# A nanobody interface with the psi subunit of DNA polymerase III

The target, *Vibrio* DNA polymerase III subunit psi (possibly a single domain of it): MSQSFGSYLHEMGIQPWELIHPERMLGVQSAKLELPQKCCLLLVTDKALRDADLSFFERILATFDVTLDQVCRVTPDNFVLVELSTIEWVWFAGCSAQQHNLSKQLISPYVEEINGNTQHRRELWQQICAYRGQQ

The starting binder, a nanobody of 118 residues: QVQLVESGGGLVQPGGSLRLSCVDSRSISDTYYLNWYRQAPGKERELVAALDPDGTAKYADSVKGRFTISRDNAKNTVYLQMRDLKPEDTAVYYCNLLDIDTMRFAPWGQGTQVTVSS

In silico complex, binder last:
């Protein structure tokens, strides 16, 4: 069956903000993937962060004490495939919120649109303010 | 580089009042979001008051009606007026300024201790 299935997973590499592609790693449609223990924020978006927006994204994360290596990204279609047990924050960026039991949720346009629009930044900050100091 | 200095803390009896001050080395811009936080021993830092650039204030439920956040741009100062203080208000209080245009805010300062005890 498998030609070094574990070797394929190792060779794929995993980046902190792009970690989870369960359908590519498991080969099984309905299995849920547990995230790395250090992952505390799940970014749900179908648009990869541009390099130009990365430092802006890091500044947002810093406002609620999250570092980039604590972020995992999943597409909206794959959100249901991910086990959320290690996740403190879920952030729906550029997509509709989906059902979950987490207490800390952010909803916004795409990160690049927040970067380009003061009102989007205000609305995001208002959500973050409800949670700062309660982490 | 922005530097924030908090002051005005102290020891006070329950029911007492204090006014905390926060001075910024730069001019306070109308685009800044102004915030006060507190951290009690063994607890996470929590937001207690926020002031939007348009003058809208938001407060934690535990301090509503007792705390008032304000600004004095001529003195480059943000205030937190605290009234009807309770023992659970005992904490180190920190201020913070957020420039919403860049999503940058100042590093945390040293804070100012507020102790409420009989």

The site on the target comprises two helical stretches, Phe56 to Thr63 and Thr118 to Cys129, and the loop from Arg132 to Gln135. Numbering is sequential along each chain and follows no antibody scheme. All structures and effects described here come from modelling, and none has been checked by experiment. Each step edits the reference, the best design so far, and is compared with it. The first reference is the starting nanobody, which has no reliably modelled position on the target.

## The three binding loops

Step 1 changes phenylalanine 105 to tyrosine in the nanobody's CDR3, where no contacts can yet be assigned. The edit is predicted to impair binding and is dropped. The hydroxyl makes the ring more polar, but with neither design convincingly placed, no structural cause can be given.

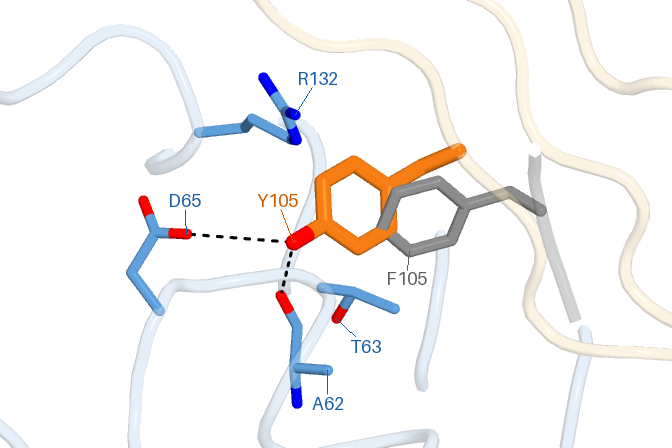
Phenylalanine 105 to tyrosine near target Ala62, Thr63, Asp65 and Arg132, with the old side chain gray, the new one orange and target residues blue. These views use one predicted model apiece and draw its polar contacts as dashes; only those that persist from model to model count as bonds in the text.

Step 2 changes aspartate 52 to lysine, reversing the charge of a CDR2 residue with no known partner. The predicted effect is negative, and Asp52 stays. The binding mode remains uncertain, so no particular repulsion can be blamed.

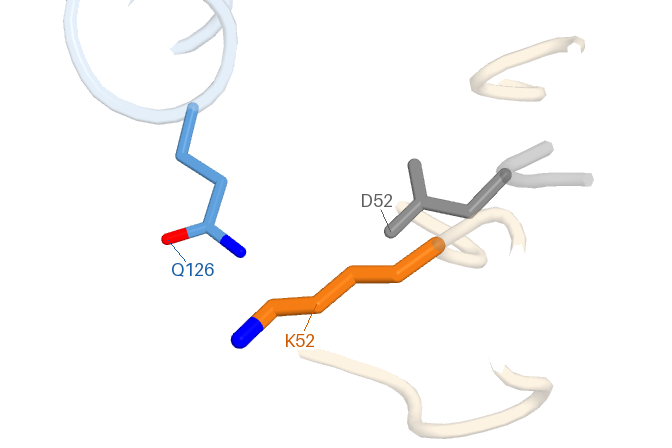
Aspartate 52 to lysine, with target Gln126.

Step 3 spans all three loops: asparagine 35 to serine, aspartate 52 to glutamate, asparagine 96 to arginine and leucine 98 to valine. None of the original residues has an established contact. The combination is predicted to be deleterious and is set aside. No dependable interface appears, and the four effects cannot be separated.

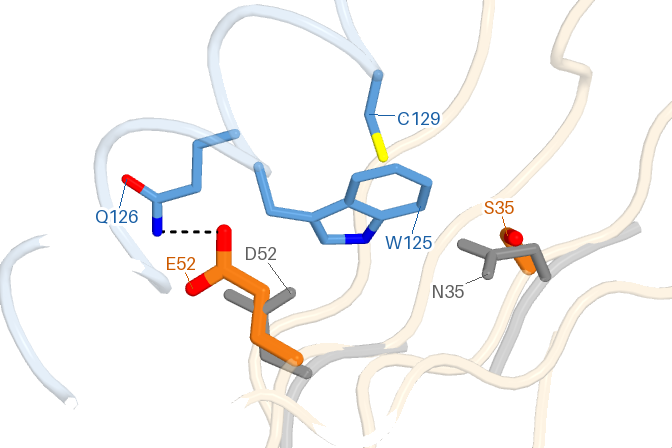
Aspartate 52 to glutamate and asparagine 35 to serine, with target Trp125, Gln126 and Cys129.

Step 4 revisits two of these unplaced residues, changing asparagine 35 to tryptophan and leucine 98 to methionine. This pair is predicted to impair binding and is discarded. Despite the added nonpolar bulk, the nanobody still finds no definite position.

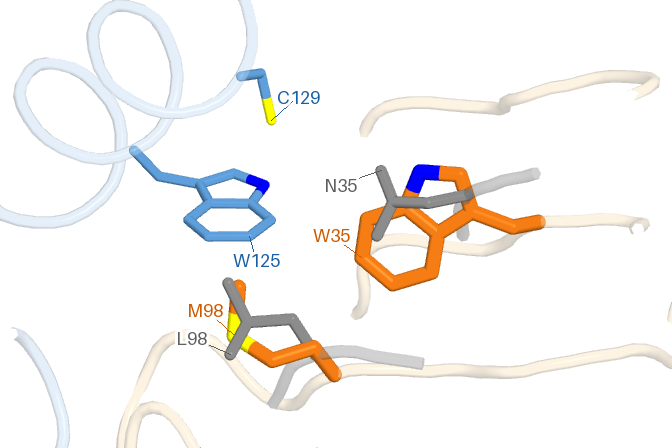
Leucine 98 to methionine and asparagine 35 to tryptophan, with target Trp125 and Cys129.

## CDR3 and the target helices

Step 5 changes methionine 103 to phenylalanine and arginine 104 to tyrosine, neighbors in CDR3 without assignable contacts. The predicted effect is positive, and this design becomes the reference.

A defined interface now emerges. The binder's Phe103 lies against target Phe56, Ile60, Thr63, Arg121, Leu124, Trp125 and Ile128, while its Tyr104 only grazes target Arg59. A rigid, nonpolar ring plausibly suits this largely hydrophobic pocket between the helices better than flexible methionine does. The contacts point to Phe103, although this step cannot divide the credit between the edits.

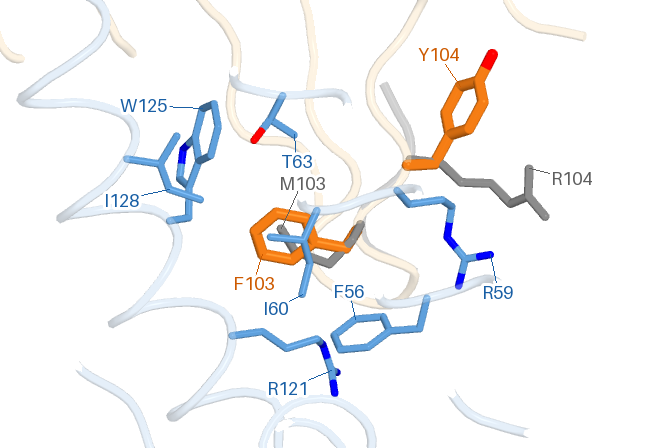
Methionine 103 to phenylalanine and arginine 104 to tyrosine, with target Phe56, Arg59, Ile60, Thr63, Arg121, Trp125 and Ile128.

Step 6 changes threonine 31 to serine, threonine 102 to aspartate, phenylalanine 103 to methionine and phenylalanine 105 to leucine. In the reference, Thr31 has no consistent contact, Thr102 hydrogen-bonds through its backbone to target Arg59, Phe103 occupies the pocket, and Phe105 rests on target Thr63, Trp125 and Arg132. The set is predicted to impair binding severely and is rejected. The defined binding mode disappears. Loss of the ring at 103 is a likely cause, though the other edits may contribute.

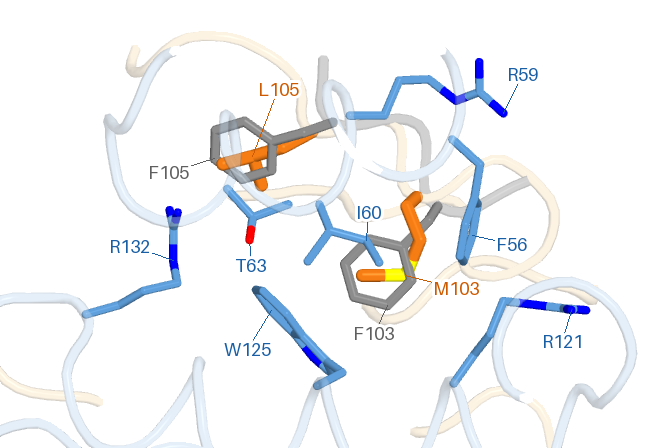
Phenylalanine 103 to methionine and phenylalanine 105 to leucine, with target Phe56, Arg59, Ile60, Thr63, Trp125 and Arg132.

Step 7 changes tyrosine 33 to serine and phenylalanine 103 to arginine. The former lies in CDR1 against target Arg122 and Trp125, and the latter fills the pocket. The predicted effect is strongly negative, so both aromatic residues stay. The variant cannot be placed reliably. Burying a positive charge beside target Arg121 would probably be costly, and serine offers little of tyrosine's packing surface.

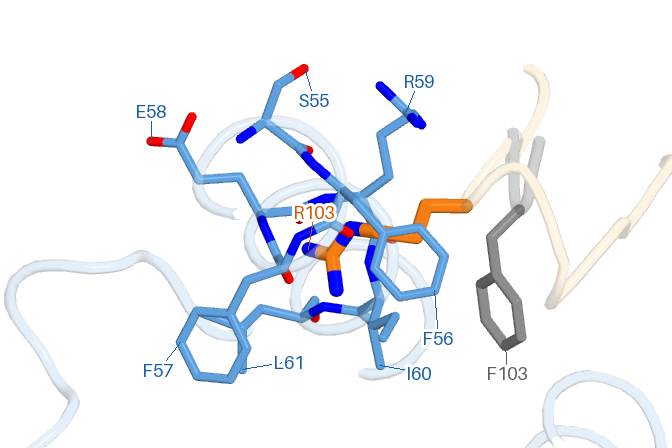
Phenylalanine 103 to arginine, with the variant laid onto the earlier design's pose and target Ser55 through Leu61 drawn.

Step 8 changes only phenylalanine 103 to leucine, at the center of the same pocket. This edit is predicted to be highly deleterious and is not kept. The model again loses any clear binding mode, and here position 103 alone is responsible. Hydrophobicity appears insufficient: the pocket probably needs the size and flat face of the ring.

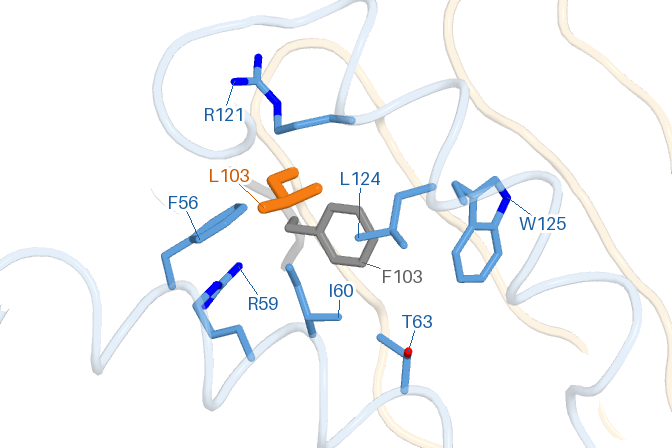
Phenylalanine 103 to leucine, with target Phe56, Arg59, Ile60, Thr63, Arg121, Leu124 and Trp125.

Step 9 changes threonine 56 to isoleucine, phenylalanine 103 to methionine, tyrosine 104 to arginine and phenylalanine 105 to tyrosine. The binder's Thr56, in CDR2, makes no lasting contact; the other three occupy the pocket, brush target Arg59 and cover the patch around target Thr63, respectively. Together the edits are predicted to impair binding greatly, and the reference stands. No credible interface survives, as might be expected with positions 103 and 104 back at their starting residues.

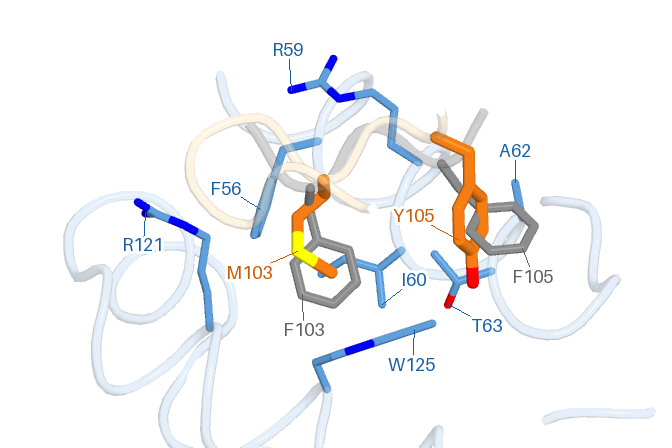
Phenylalanine 103 to methionine and phenylalanine 105 to tyrosine, with target Phe56, Arg59, Ile60, Ala62, Thr63, Arg121 and Trp125.

## The rim of the pocket and the flanking loops

Step 10 changes tyrosine 32 to aspartate, threonine 56 to isoleucine, tyrosine 104 to isoleucine and phenylalanine 105 to leucine. The first two residues have no regular partner, Tyr104 skims target Arg59, and Phe105 meets target Thr63, Trp125 and Arg132. The combination is predicted to be beneficial and becomes the reference.

Ile104 now packs against target Arg59, presumably along the nonpolar part of its side chain, while Leu105 keeps only Thr63. The binder's Asp32 and Ile56 make no steady contact, but its unedited Asp54 gains a salt bridge to target Arg122. A small shift in fit may explain the gain, which belongs to the group as a whole. Leu105 and Ile56 appeared in the rejected designs of steps 6 and 9, a reminder that poor combinations can hide acceptable edits.

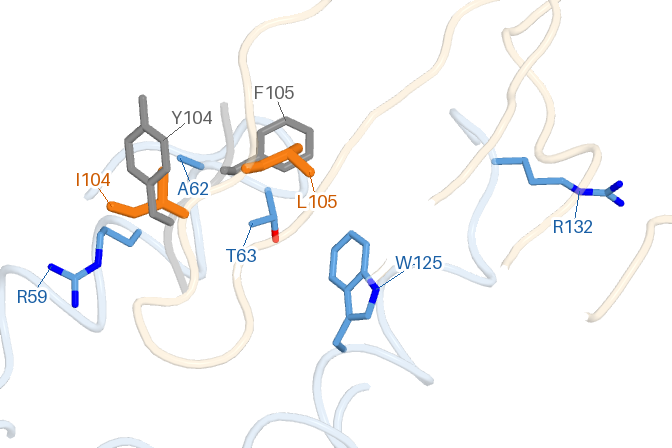
Phenylalanine 105 to leucine and tyrosine 104 to isoleucine, with target Arg59, Ala62, Thr63, Trp125 and Arg132.

Step 11 changes tyrosine 33 to isoleucine, replacing the ring that leans on target Arg122 and Trp125. The edit is predicted to be neutral, and the reference keeps tyrosine. Ile33 retains Trp125 but loses Arg122, while the binder's Glu44 reaches target Gly133 and its Ile100 reaches target Thr118. These changes may offset one another, and an aromatic ring seems optional here.

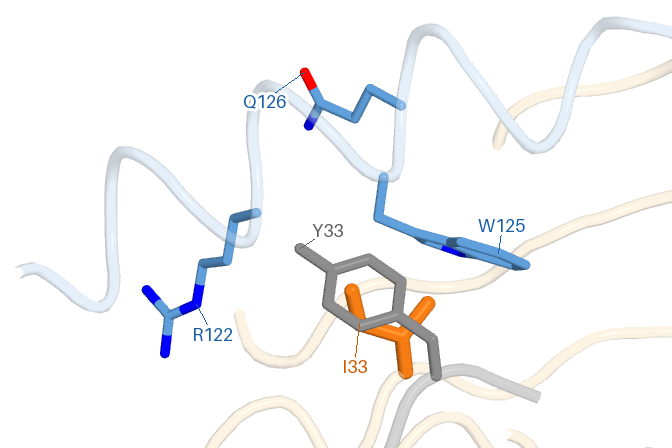
Tyrosine 33 to isoleucine, with target Arg122, Trp125 and Gln126.

Step 12 changes alanine 57 to proline in CDR2 and alanine 106 to serine in CDR3. Neither alanine touches the target consistently. The pair is predicted to improve binding, and both edits enter the reference. The new residues also lack steady contacts, so the interface does not explain the result. An indirect effect on loop shape, such as stiffening by proline, is possible.

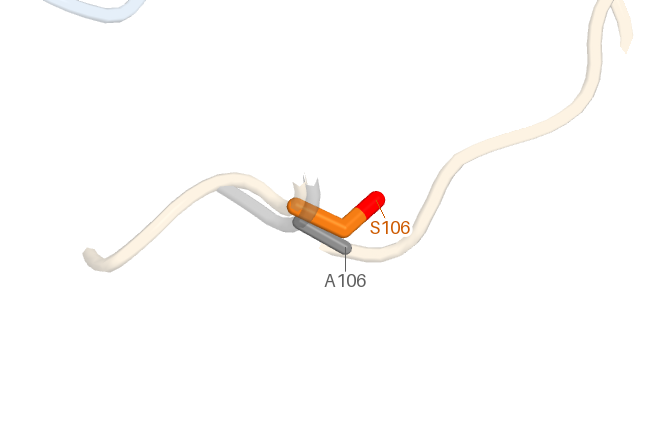
Alanine 106 to serine, with no target residue close enough to be drawn.

Step 13 changes proline 53 to alanine, at a CDR2 position in marginal contact with target Arg122. The predicted effect is negative, and proline stays. Ala53 keeps the same faint contact, and the binder even adds packing of Glu44 on target Gln134 and Trp108 on target Arg132. The contacts therefore give no reason for the loss. Proline may help hold the neighboring Asp54 in place for its salt bridge.

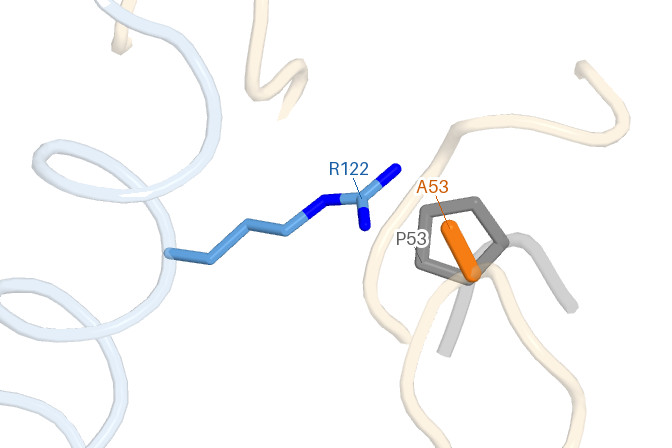
Proline 53 to alanine, with target Arg122.

## CDR3 along Thr118, Arg121 and Trp125 of the target

Step 14 changes aspartate 101 to glutamate, lengthening a side chain that forms a salt bridge with target Arg121. The edit is predicted to improve binding and is carried into the reference.

Glu101 keeps the salt bridge and adds a hydrogen bond to target Thr118; the extra methylene probably lets one carboxylate reach both. The nanobody's framework also engages the target loop further: Glu44 packs on Gly133, Arg45 forms a backbone-to-backbone hydrogen bond with Gly133, and Glu46 packs on Arg132.

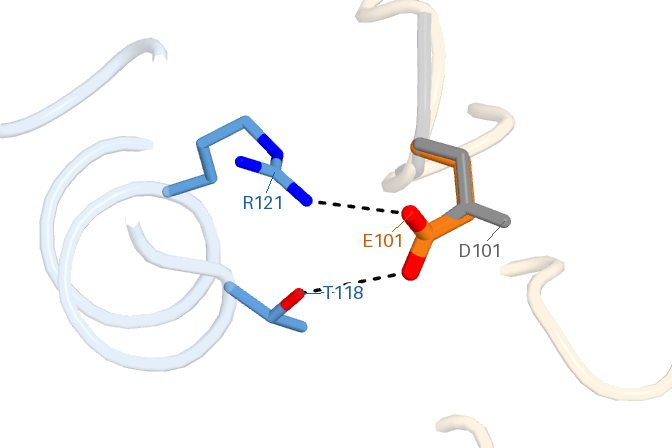
Aspartate 101 to glutamate, with target Thr118 and Arg121.

Step 15 changes leucine 98 to valine and phenylalanine 103 to tyrosine. Leu98 rests on target Trp125, which also lines the pocket holding Phe103. The pair is predicted to be strongly deleterious and is dropped.

Val98 still touches Trp125. Tyr103 stays in the pocket and hydrogen-bonds to the backbone of target Arg121 and Trp125, but loses Thr63 and Ile128. Elsewhere, the binder's Tyr33 trades target Arg122 for Gln126, its Ile100 gains Trp125, and its Glu44 leaves Arg132 and Gly133. The hydroxyl may displace the ring at a cost the new hydrogen bonds cannot repay, though the smaller valine may share the blame.

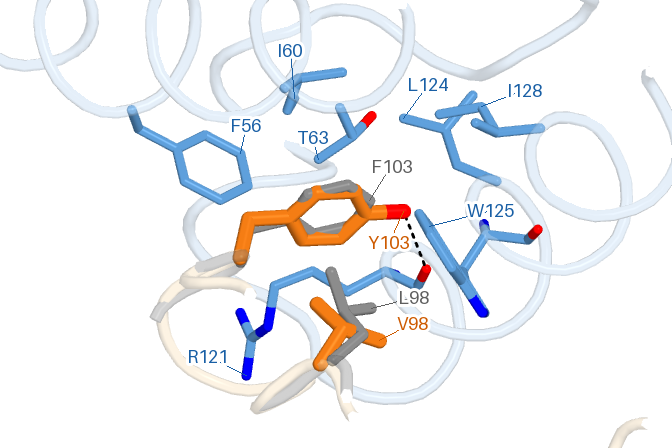
Phenylalanine 103 to tyrosine and leucine 98 to valine, with target Phe56, Ile60, Thr63, Arg121, Leu124, Trp125 and Ile128.

Step 16 changes tyrosine 33 to phenylalanine, isoleucine 100 to leucine, glutamate 101 to arginine and leucine 105 to proline. On the target, Tyr33 touches Arg122 and Trp125, Ile100 lies along Arg121 and Arg122, Glu101 bonds to Thr118 and Arg121, and Leu105 by now meets Thr63 and Trp125. The predicted effect is negative, leaving the reference unchanged.

Phe33 and Leu100 keep their predecessors' partners, adding target Gln126 and Thr118, respectively. Pro105 exchanges Trp125 for Arg132, and the framework contacts rearrange, losing the backbone bond to target Gly133. Arg101 gives up both the salt bridge and the Thr118 bond, making only a backbone hydrogen bond to Arg121. This charge reversal is the likeliest cause, though it is not isolated.

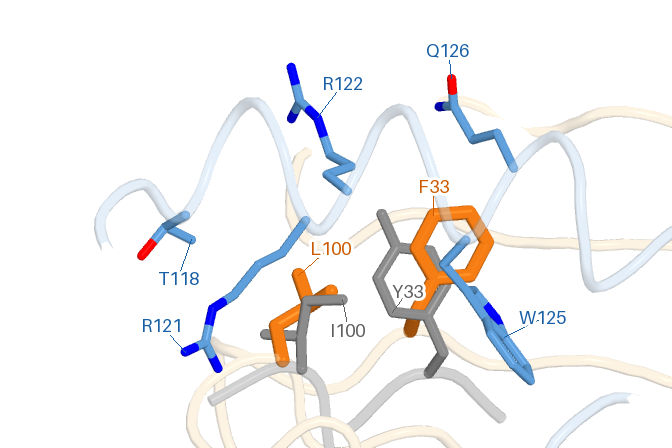
Isoleucine 100 to leucine and tyrosine 33 to phenylalanine, with target Thr118, Arg121, Arg122, Trp125 and Gln126.

Step 17 changes glutamate 101 to glutamine, threonine 102 to arginine, phenylalanine 103 to tyrosine and isoleucine 104 to valine. Glu101 engages target Thr118 and Arg121, Phe103 fills the pocket, and Thr102 and Ile104 both contact target Arg59. The set is predicted to impair binding sharply and is rejected. The nanobody no longer has a dependable position. Removing a negative charge and adding a positive one near target arginines, while making the buried ring polar, probably disturbs too much at once.

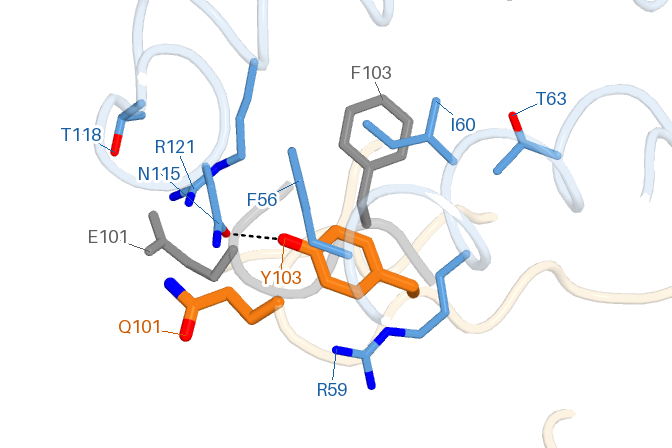
Phenylalanine 103 to tyrosine and glutamate 101 to glutamine, with target Phe56, Arg59, Ile60, Thr63, Thr118 and Arg121.

## The whole interface

The best design overall is the reference from step 14: QVQLVESGGGLVQPGGSLRLSCVDSRSISDTDYLNWYRQAPGKERELVAALDPDGIPKYADSVKGRFTISRDNAKNTVYLQMRDLKPEDTAVYYCNLLDIETFILSPWGQGTQVTVSS

It differs from the start by Asp32, Ile56, Pro57, Glu101, Phe103, Ile104, Leu105 and Ser106. It is predicted to bind far better than the starting nanobody, and its interface is modelled with confidence.

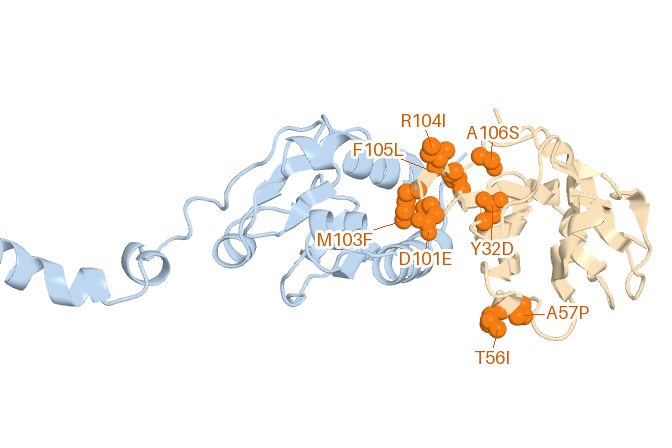
The final complex, with the target pale blue, the binder pale orange and the side chains that differ from the start as orange spheres.

The predictions favor, above all, phenylalanine at binder position 103, buried among target Phe56, Ile60, Leu124, Trp125 and Ile128. Around it they favor nonpolar packing: Leu98 on target Trp125, Ile104 on Arg59, Leu105 on Thr63 and Trp125, and tyrosine or isoleucine at position 33 on Trp125. The binder's Ile100 and Thr102 add backbone hydrogen bonds to target Arg121 and Arg59.

At the arginine-rich edge, the models favor acidic partners. Glutamate is preferred to aspartate at binder position 101, where it reaches both Arg121 and Thr118, while Asp54 pairs with target Arg122 and Glu46 with target Arg132. The framework's Gln39 and residues 44 to 47 extend the interface over target Cys129 and the following loop.

The predictions argue against replacing Phe103: leucine is damaging alone, and methionine, arginine and tyrosine appear only in much poorer designs. They also discourage removing Pro53 and, less certainly, placing positive charge at binder positions 101 and 102.